# Substitutions in an antibody Fv against a Bacteroidota host attachment protein

The target was a host attachment protein from Bacteroidota, possibly a single domain of it: MEKYTNNKEYIGIWLDHSEAHFIRPYIDQGIINTIHSSLESRQRIPGEAADGTRVGKYHSTNNEYTKHQLQQNQIHAFYKQIAEALLSYTDIFIFGPTTAREELENYLLGEMKKKFENKKIRLEASDYMTKNQMVERVIDFFKAHG

The starting antibody Fv, numbered sequentially along each chain, was: VH: QVQLQQSGAELVKPGASVKLSCKASGYTFTKYYMYWVKQRPGQGLEWIGEISPGDGGTNFNEKFKSKATLTVDKSSSTAYMQLSSLTSEDSAVYYCTRLIGNGYWGQGTLVTVSA VL: DIQMTQSPASLSVSVGETVTITCRASENIHNFLAWYQQKQGKSPQLLVYAASELADGVPSRFSGSGSGTQYSLKINSLQSEDFGSYYCQHYRKRPFTFGGGTKLEIK

In silico complex, binder last:
Amino acid sequence: MEKYTNNKEYIGIWLDHSEAHFIRPYIDQGIINTIHSSLESRQRIPGEAADGTRVGKYHSTNNEYTKHQLQQNQIHAFYKQIAEALLSYTDIFIFGPTTAREELENYLLGEMKKKFENKKIRLEASDYMTKNQMVERVIDFFKAHG
Amino acid sequence: QVQLQQSGAELVKPGASVKLSCKASGYTFTKYYMYWVKQRPGQGLEWIGEISPGDGGTNFNEKFKSKATLTVDKSSSTAYMQLSSLTSEDSAVYYCTRLIGNGYWGQGTLVTVSA
Amino acid sequence: DIQMTQSPASLSVSVGETVTITCRASENIHNFLAWYQQKQGKSPQLLVYAASELADGVPSRFSGSGSGTQYSLKINSLQSEDFGSYYCQHYRKRPFTFGGGTKLEIK
């Protein structure tokens, strides 16, 4: 049905491990939503307060394991939140300066495969950029590949 | 300075059509979607649809798909909405707007459908 | 289509009071939500987008909050110029429907 192709839902996602900006081409606001990772806060070093109990074999191992699991859960929750927000779009452009862009794609096409396998997903590596540059990049991408 | 200047009030008979205009100035017309919104007296806002001035592509609220036709004239930076087969239910103020942006809205066009 | 249920439909309050208006979406809209103010005889104006981001020039006594299906607009220290109607709107997916509106009357 050729005329329903005007119902495509375009979105660009610029992300790193701290935040994901949702950018809709040709919307005045440009960036229409942002999802923040809980990992943007600096992690405390367990036992740095010198409480002495850190030196125990079990306490030290448990603290490092718990910190690692918390970080993994936070990253997973971040990508899950982004994926759920992306469900209403048909054409998705993912870009950004870190491995987060590939990790997100892996999440979408792995854990969310049934929901994302029929969507058009394109990736591009980019440098760190300003919000205005992100918006311009998304507009240029969909103008060329629309 | 951004302005959206809408055409004047319309008094029309049932069954007729009317074409409303929205002239944009102060910005690059083809850069942003133009949205249309309906507001009946004492009622809320209804999203009618949108048009991309760059390529003429449209999306509609299904409720208005057979009622409204959206077009643009890039050379005059003007968006148009034609309402067909008018009934009293179409009596309303109609706005053009860039919507989720810096809040630029036209002043509204009152359409009154009366026998 | 996503339905937006806005409450209350109207509210009479005094200057200086704090007001909260709520919107419920029929499904998760992931903070793709805007709030508008419409003064009598005027066009609507954007107050908030992305559920909590103030539009340029909007006084800090306005704030948006919420997530998922539940969203709120709060007006602290109500001013006389704040009377009018308020609408939420989602832009999660087309059509971008509005809530039914809240008429704020200053007592």

All structures were computed, and every statement about binding is a prediction drawn from a modeled interface rather than a measurement.

Step 1. Light Y49K replaced a framework tyrosine that lay against target Gln29 and hydrogen-bonded to it. Under this substitution, predicted affinity fell sharply, and the starting design was retained. The variant could not be placed reliably on the target, so its contacts were unknown. A flexible, charged lysine probably could not supply the flat surface and hydroxyl that tyrosine had offered the glutamine.

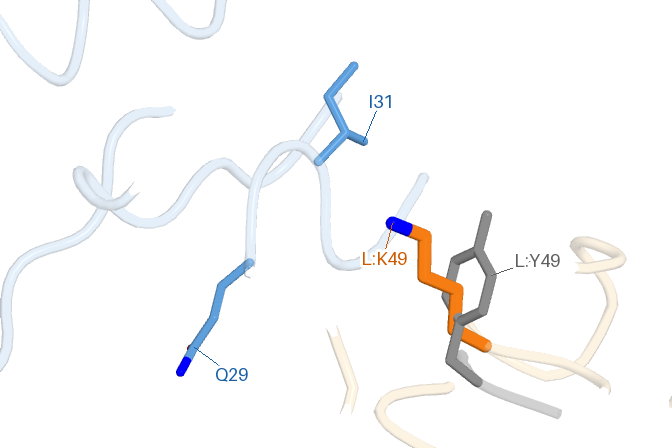
Light Y49K is shown near target Gln29 and Ile31, with the old side chain in gray, the new one in orange and target residues in blue. Dashes in these pictures mark polar contacts in a single prediction; the text counts only contacts that most of the models share.

Step 2. Heavy S52R lengthened a CDR-H2 serine that had no consistent contact with the target. It was likely an improvement and was carried forward. The arginine rested against target Tyr26, which suggested that its length bridged a gap that serine could not. Arginine's flat guanidinium group is generally well suited to lying on an aromatic ring.

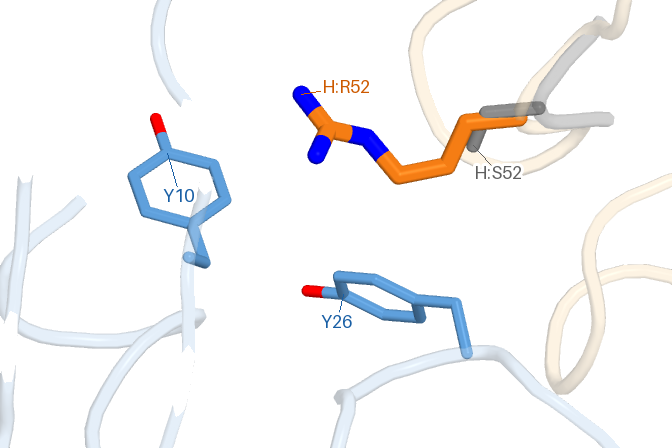
Heavy S52R is shown with target Tyr10 and Tyr26.

Step 3. Heavy Y104I changed a CDR-H3 tyrosine that only grazed target Asp28. Applied to the best design so far, it was predicted to be neutral for binding and was not kept. Isoleucine made no persistent contact with the target, so the tyrosine's marginal contact had apparently contributed little.

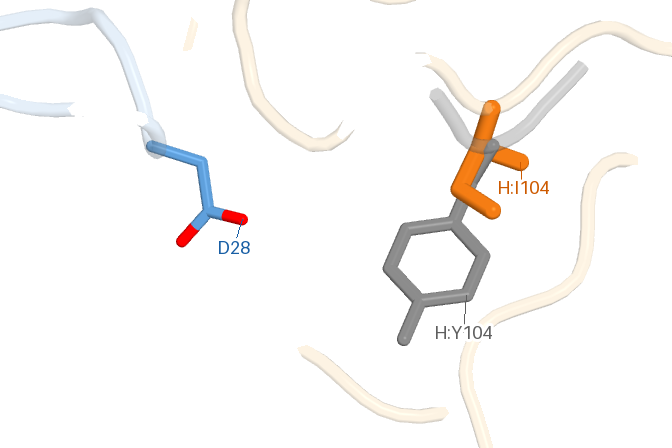
Heavy Y104I is shown with target Asp28.

Step 4. Heavy E50R/I100L altered two loops at once. Heavy Glu50 in CDR-H2 had no regular partner on the target, while heavy Ile100 in CDR-H3 lay against target Ile27 and shared a backbone-to-backbone hydrogen bond with target Gln29. For modeled binding, the pair was beneficial, and both substitutions were carried forward. Heavy Arg50 formed a salt bridge with target Glu9. It also sat near the like charge of target Arg24, while light Arg94 ceased to do so. Heavy Leu100 touched target Ile27, Gln29 and Ile32, and its backbone still bonded to Gln29. The new charge pair, the broader packing or both may have helped, but neither substitution was tested alone.

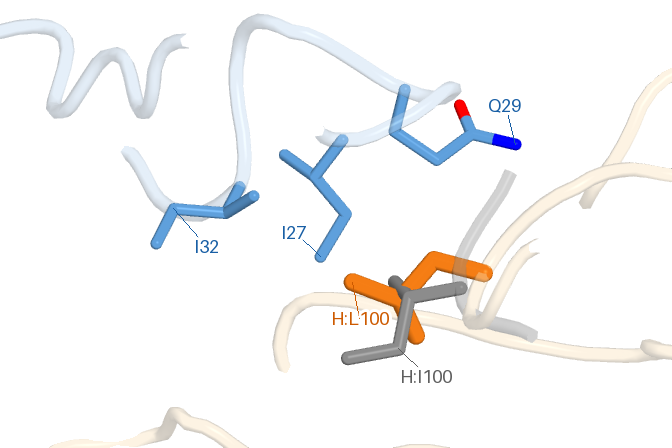
Heavy I100L is shown with target Ile27, Gln29 and Ile32.

Step 5. Light F96M replaced a CDR-L3 phenylalanine that brushed target Arg24. Computed affinity moved upward, and the variant became the best design so far. Methionine itself had no lasting contact with the target, but hydrogen bonds appeared elsewhere: from heavy Arg50 to the backbone of target Lys8, and from heavy Arg52 to target Tyr26 and the backbone of target Gly146. The benefit therefore seemed indirect. Exchanging a rigid ring for a flexible side chain may have let CDR-H2 settle more closely onto the target.

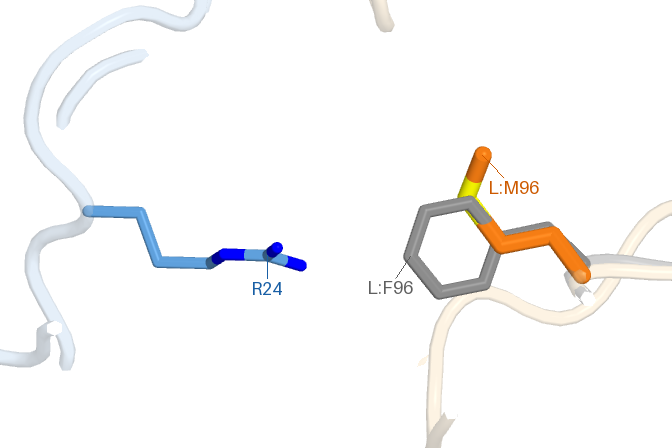
Light F96M is shown with target Arg24.

Step 6. Light F32H changed a CDR-L1 phenylalanine nestled among target Phe22, Ile32, Asn33 and Ala85. It was likely a severe setback and was discarded. Modeling gave no dependable arrangement of the complex. The original ring had covered a largely nonpolar patch where strand and helix residues met, and the smaller, more polar histidine was presumably a poor match for that surface.

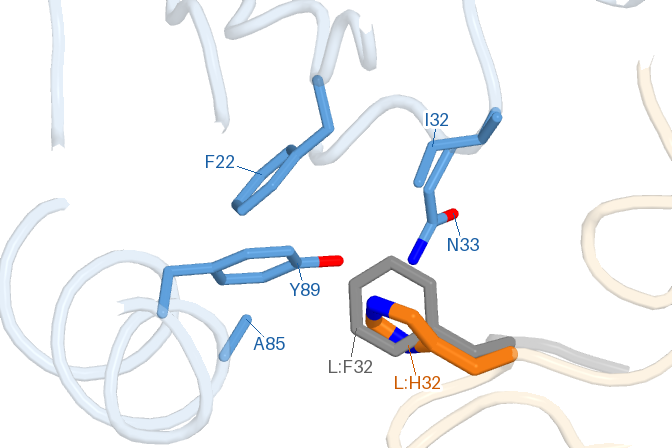
Light F32H, laid onto the earlier design's pose, is shown with target Phe22, Ile32, Asn33, Ala85 and Tyr89.

Step 7. Heavy L99D put an acid in place of a CDR-H3 leucine that touched target Ile27 and shared a backbone-to-backbone hydrogen bond with target Asp28. Applied to this binder, it was predicted to be neutral and was not adopted. Aspartate contacted both target residues and bonded to the backbone of Asp28, but it also lay near that residue's negative charge. Heavy Arg52 lost its bond to target Gly146. These gains and costs may have roughly canceled, or the side chain here may simply have mattered little.

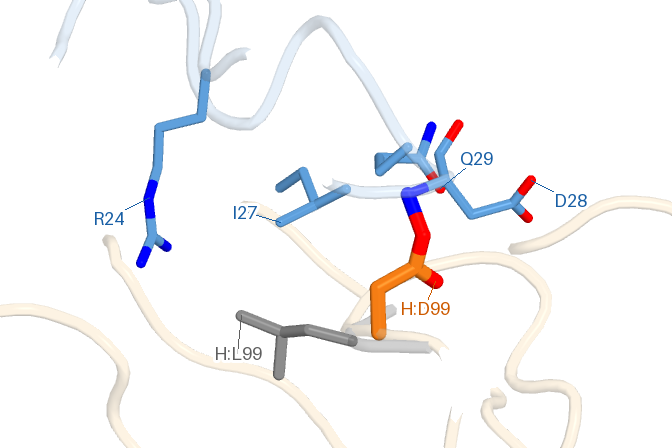
Heavy L99D is shown with target Arg24, Ile27, Asp28 and Gln29.

Step 8. Light Y91T shortened a CDR-L3 tyrosine that pressed against target Ile32 and hydrogen-bonded to its backbone. For predicted binding, it was strongly detrimental, and tyrosine was retained. Threonine made only glancing contact with target Arg24, Ile32 and Tyr89, and heavy Arg52 lost its hydrogen bond to target Tyr26. Although threonine also carries a hydroxyl, it was probably too short to reach the target backbone or fill the space left by the ring.

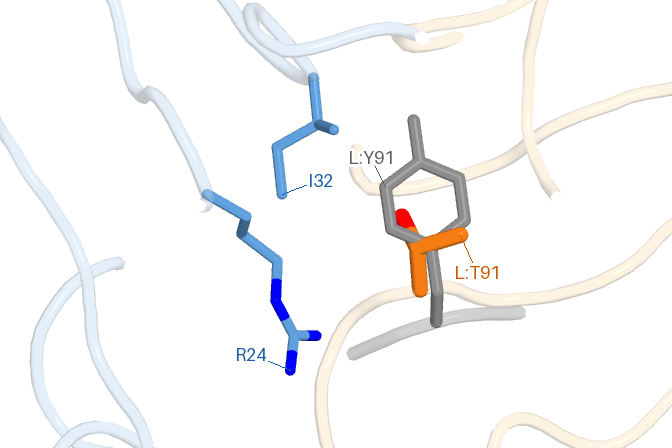
Light Y91T is shown with target Arg24 and Ile32.

Step 9. Heavy R52N replaced the arginine introduced in step 2, which by then lay on target Tyr26 and hydrogen-bonded both to it and to the backbone of target Gly146. Under this substitution, modeled affinity hardly moved, and arginine stayed. Asparagine kept only a faint contact with target Tyr26. The contacts did not explain why this loss was tolerated when arginine had earlier outperformed serine. The substitutions adopted in between may have made the position less important.

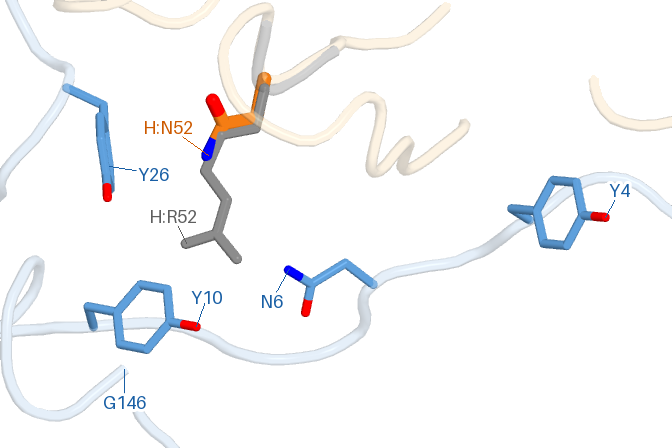
Heavy R52N is shown with target Tyr4, Asn6, Tyr10, Tyr26 and Gly146.

Step 10. Light R94F exchanged a CDR-L3 arginine that lay against target Asn7 and Glu9, bonding to the backbone of the first and forming a salt bridge with the second. It was likely a major setback and was not kept. Phenylalanine still touched target Glu9 but made neither polar interaction. Heavy Tyr33 and Arg52 lost hydrogen bonds to target Tyr26, as did heavy Arg50 to target Lys8, although heavy Asn102 gained contacts with target Asp28 and Gln29. A nonpolar ring was probably a poor partner for the glutamate, and the disturbance appeared to spread to the heavy chain.

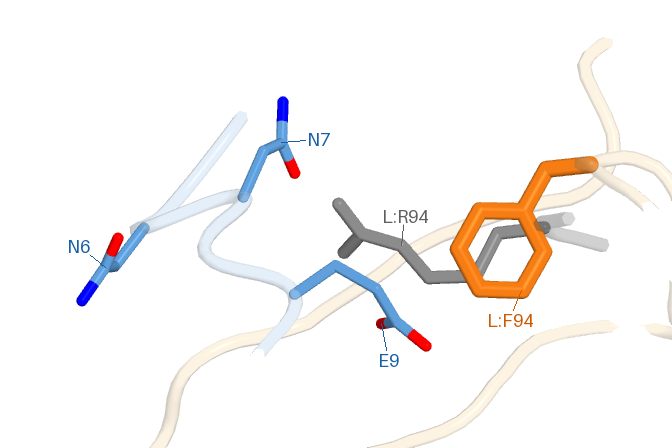
Light R94F is shown with target Asn6, Asn7 and Glu9.

Step 11. Heavy Y32V reduced the size of a CDR-H1 residue that lay along target Tyr26, Ile27 and Asp28. Applied to the best design so far, it was predicted to be neutral for binding and was set aside. Valine still reached target Ile27 and Asp28. Hydrogen bonds were lost from heavy Arg50, Arg52 and Thr58 to target Lys8, Tyr26 and Tyr4, respectively. The remaining packing may have been sufficient, though it was unclear why the lost bonds cost so little.

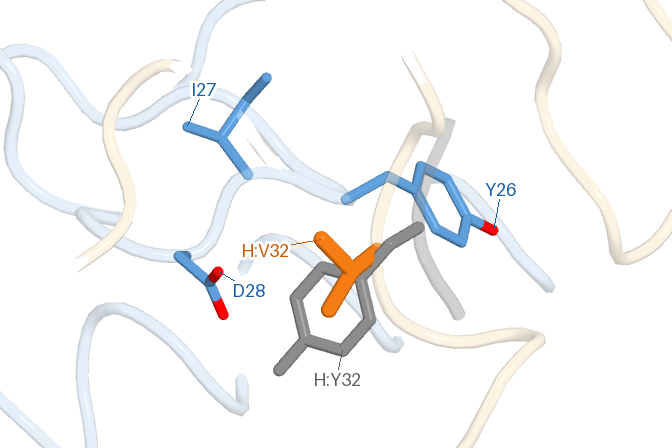
Heavy Y32V is shown with target Tyr26, Ile27 and Asp28.

Step 12. Heavy L99M changed the CDR-H3 leucine that rested on target Ile27 and paired through its backbone with that of target Asp28. For computed binding, the substitution was neutral, and leucine remained. Methionine only skimmed those two residues. Together with the aspartate result, this suggested that the interface depended little on the identity of this side chain.

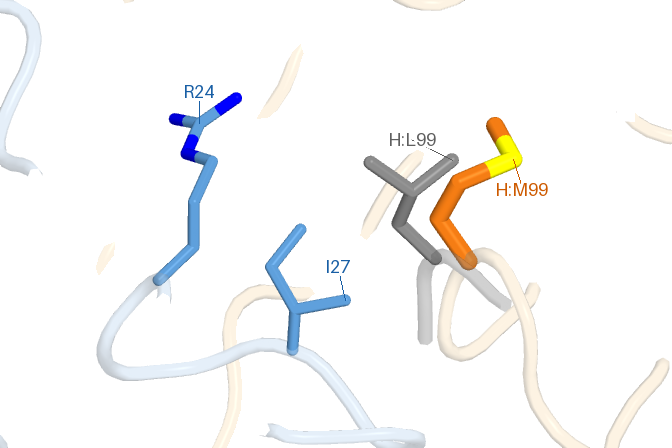
Heavy L99M is shown with target Arg24 and Ile27.

Step 13. Heavy K31R swapped one basic residue for another in CDR-H1, where lysine had been in slight contact with target Tyr26. Under it, expected affinity stayed about level, and it was not carried forward. Arginine formed a salt bridge with target Glu136. The pair may have been exposed to water at the rim of the interface, where salt bridges often add little.

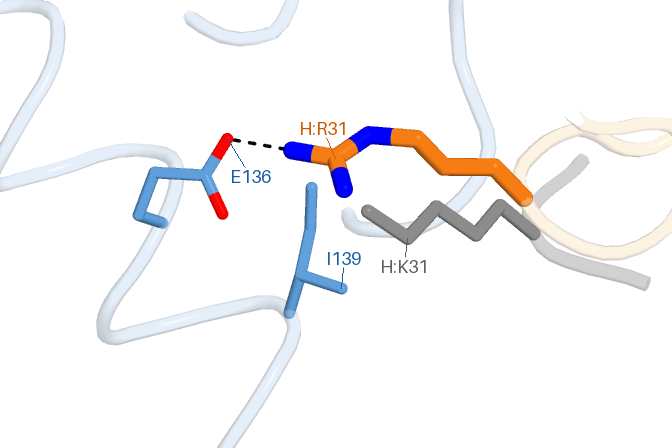
Heavy K31R is shown with target Glu136 and Ile139.

Step 14. Heavy G56Q added a side chain to a CDR-H2 glycine that just reached target Glu2 and Tyr4. It was likely a wash, and glycine was retained. Glutamine made similarly tenuous contact with target Met1 and Tyr4, while heavy Arg52 lost its bond to target Gly146. The added side chain seemed to find no firm partner near the target's N-terminus.

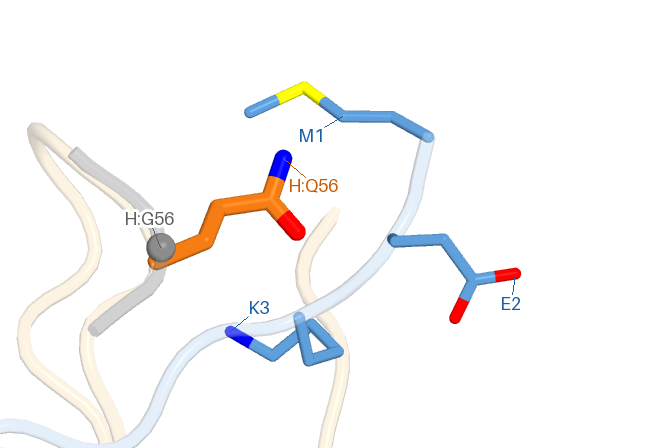
Heavy G56Q is shown with target Met1, Glu2 and Lys3.

Step 15. Heavy K31R/light Y91L changed both chains. Heavy Lys31 had grazed target Tyr26, and light Tyr91 had leaned on target Ile32 and bonded to its backbone. Applied to the best design so far, the pair was predicted to be detrimental to binding and was dropped. Heavy Arg31 again paired with target Glu136 and also touched target Ile139. Light Leu91 formed a hydrogen bond from its backbone to target Arg24 but kept neither interaction with target Ile32. Because heavy K31R alone had been neutral, light Y91L was the probable cause. Neither a short hydroxyl-bearing side chain nor an aliphatic one appeared able to stand in for this tyrosine.

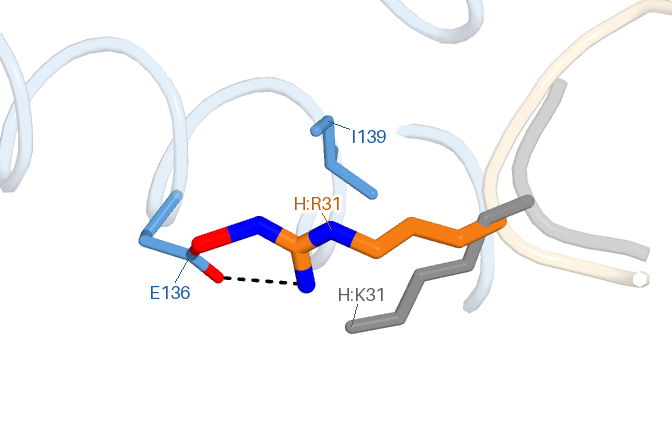
Heavy K31R, from the paired substitution, is shown with target Glu136 and Ile139.

The best design overall was the one reached in step 5, carrying heavy E50R/S52R/I100L and light F96M. It was predicted to bind far better than the starting Fv, and its interface was modeled with confidence.

Its sequence was: VH: QVQLQQSGAELVKPGASVKLSCKASGYTFTKYYMYWVKQRPGQGLEWIGRIRPGDGGTNFNEKFKSKATLTVDKSSSTAYMQLSSLTSEDSAVYYCTRLLGNGYWGQGTLVTVSA VL: DIQMTQSPASLSVSVGETVTITCRASENIHNFLAWYQQKQGKSPQLLVYAASELADGVPSRFSGSGSGTQYSLKINSLQSEDFGSYYCQHYRKRPMTFGGGTKLEIK

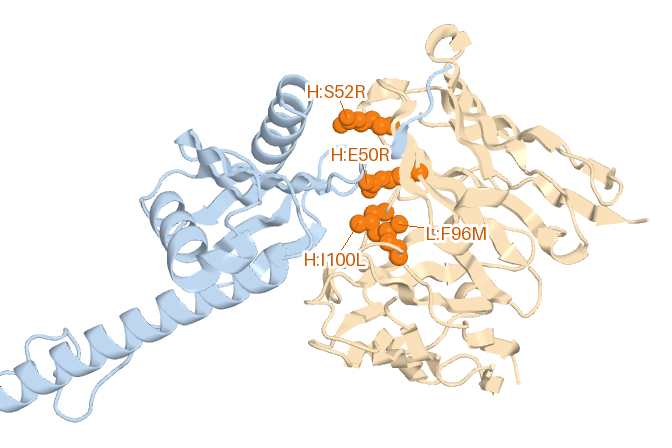
The whole final complex is shown with the target in pale blue, the binder in pale orange and the side chains that differ from the start as orange spheres.

Against this target, the predictions favored keeping three aromatic residues on the light chain: Phe32 on the mostly nonpolar patch around target Phe22, Ile32 and Ala85, Tyr49 against target Gln29, and Tyr91 reaching target Ile32 and its backbone. They also favored positive charge beside target Glu9, supplied by light Arg94 and joined by heavy Arg50. The latter was tested only together with heavy Leu100, whose aliphatic side chain covered target Ile27, Gln29 and Ile32. Methionine was preferred to phenylalanine at light position 96, apparently for indirect reasons. At heavy position 52, facing target Tyr26, arginine was preferred to serine, although asparagine later served about as well.

Heavy positions 31, 32, 56, 99 and 104 tolerated the substitutions tried without predicted gain, even when a new salt bridge formed. The changes that the predictions argued against were all on the light chain: making the ring at position 32 smaller and more polar, trading the tyrosines at 49 or 91 for nonaromatic side chains, and putting a nonpolar ring at 94 in place of the charge that met target Glu9.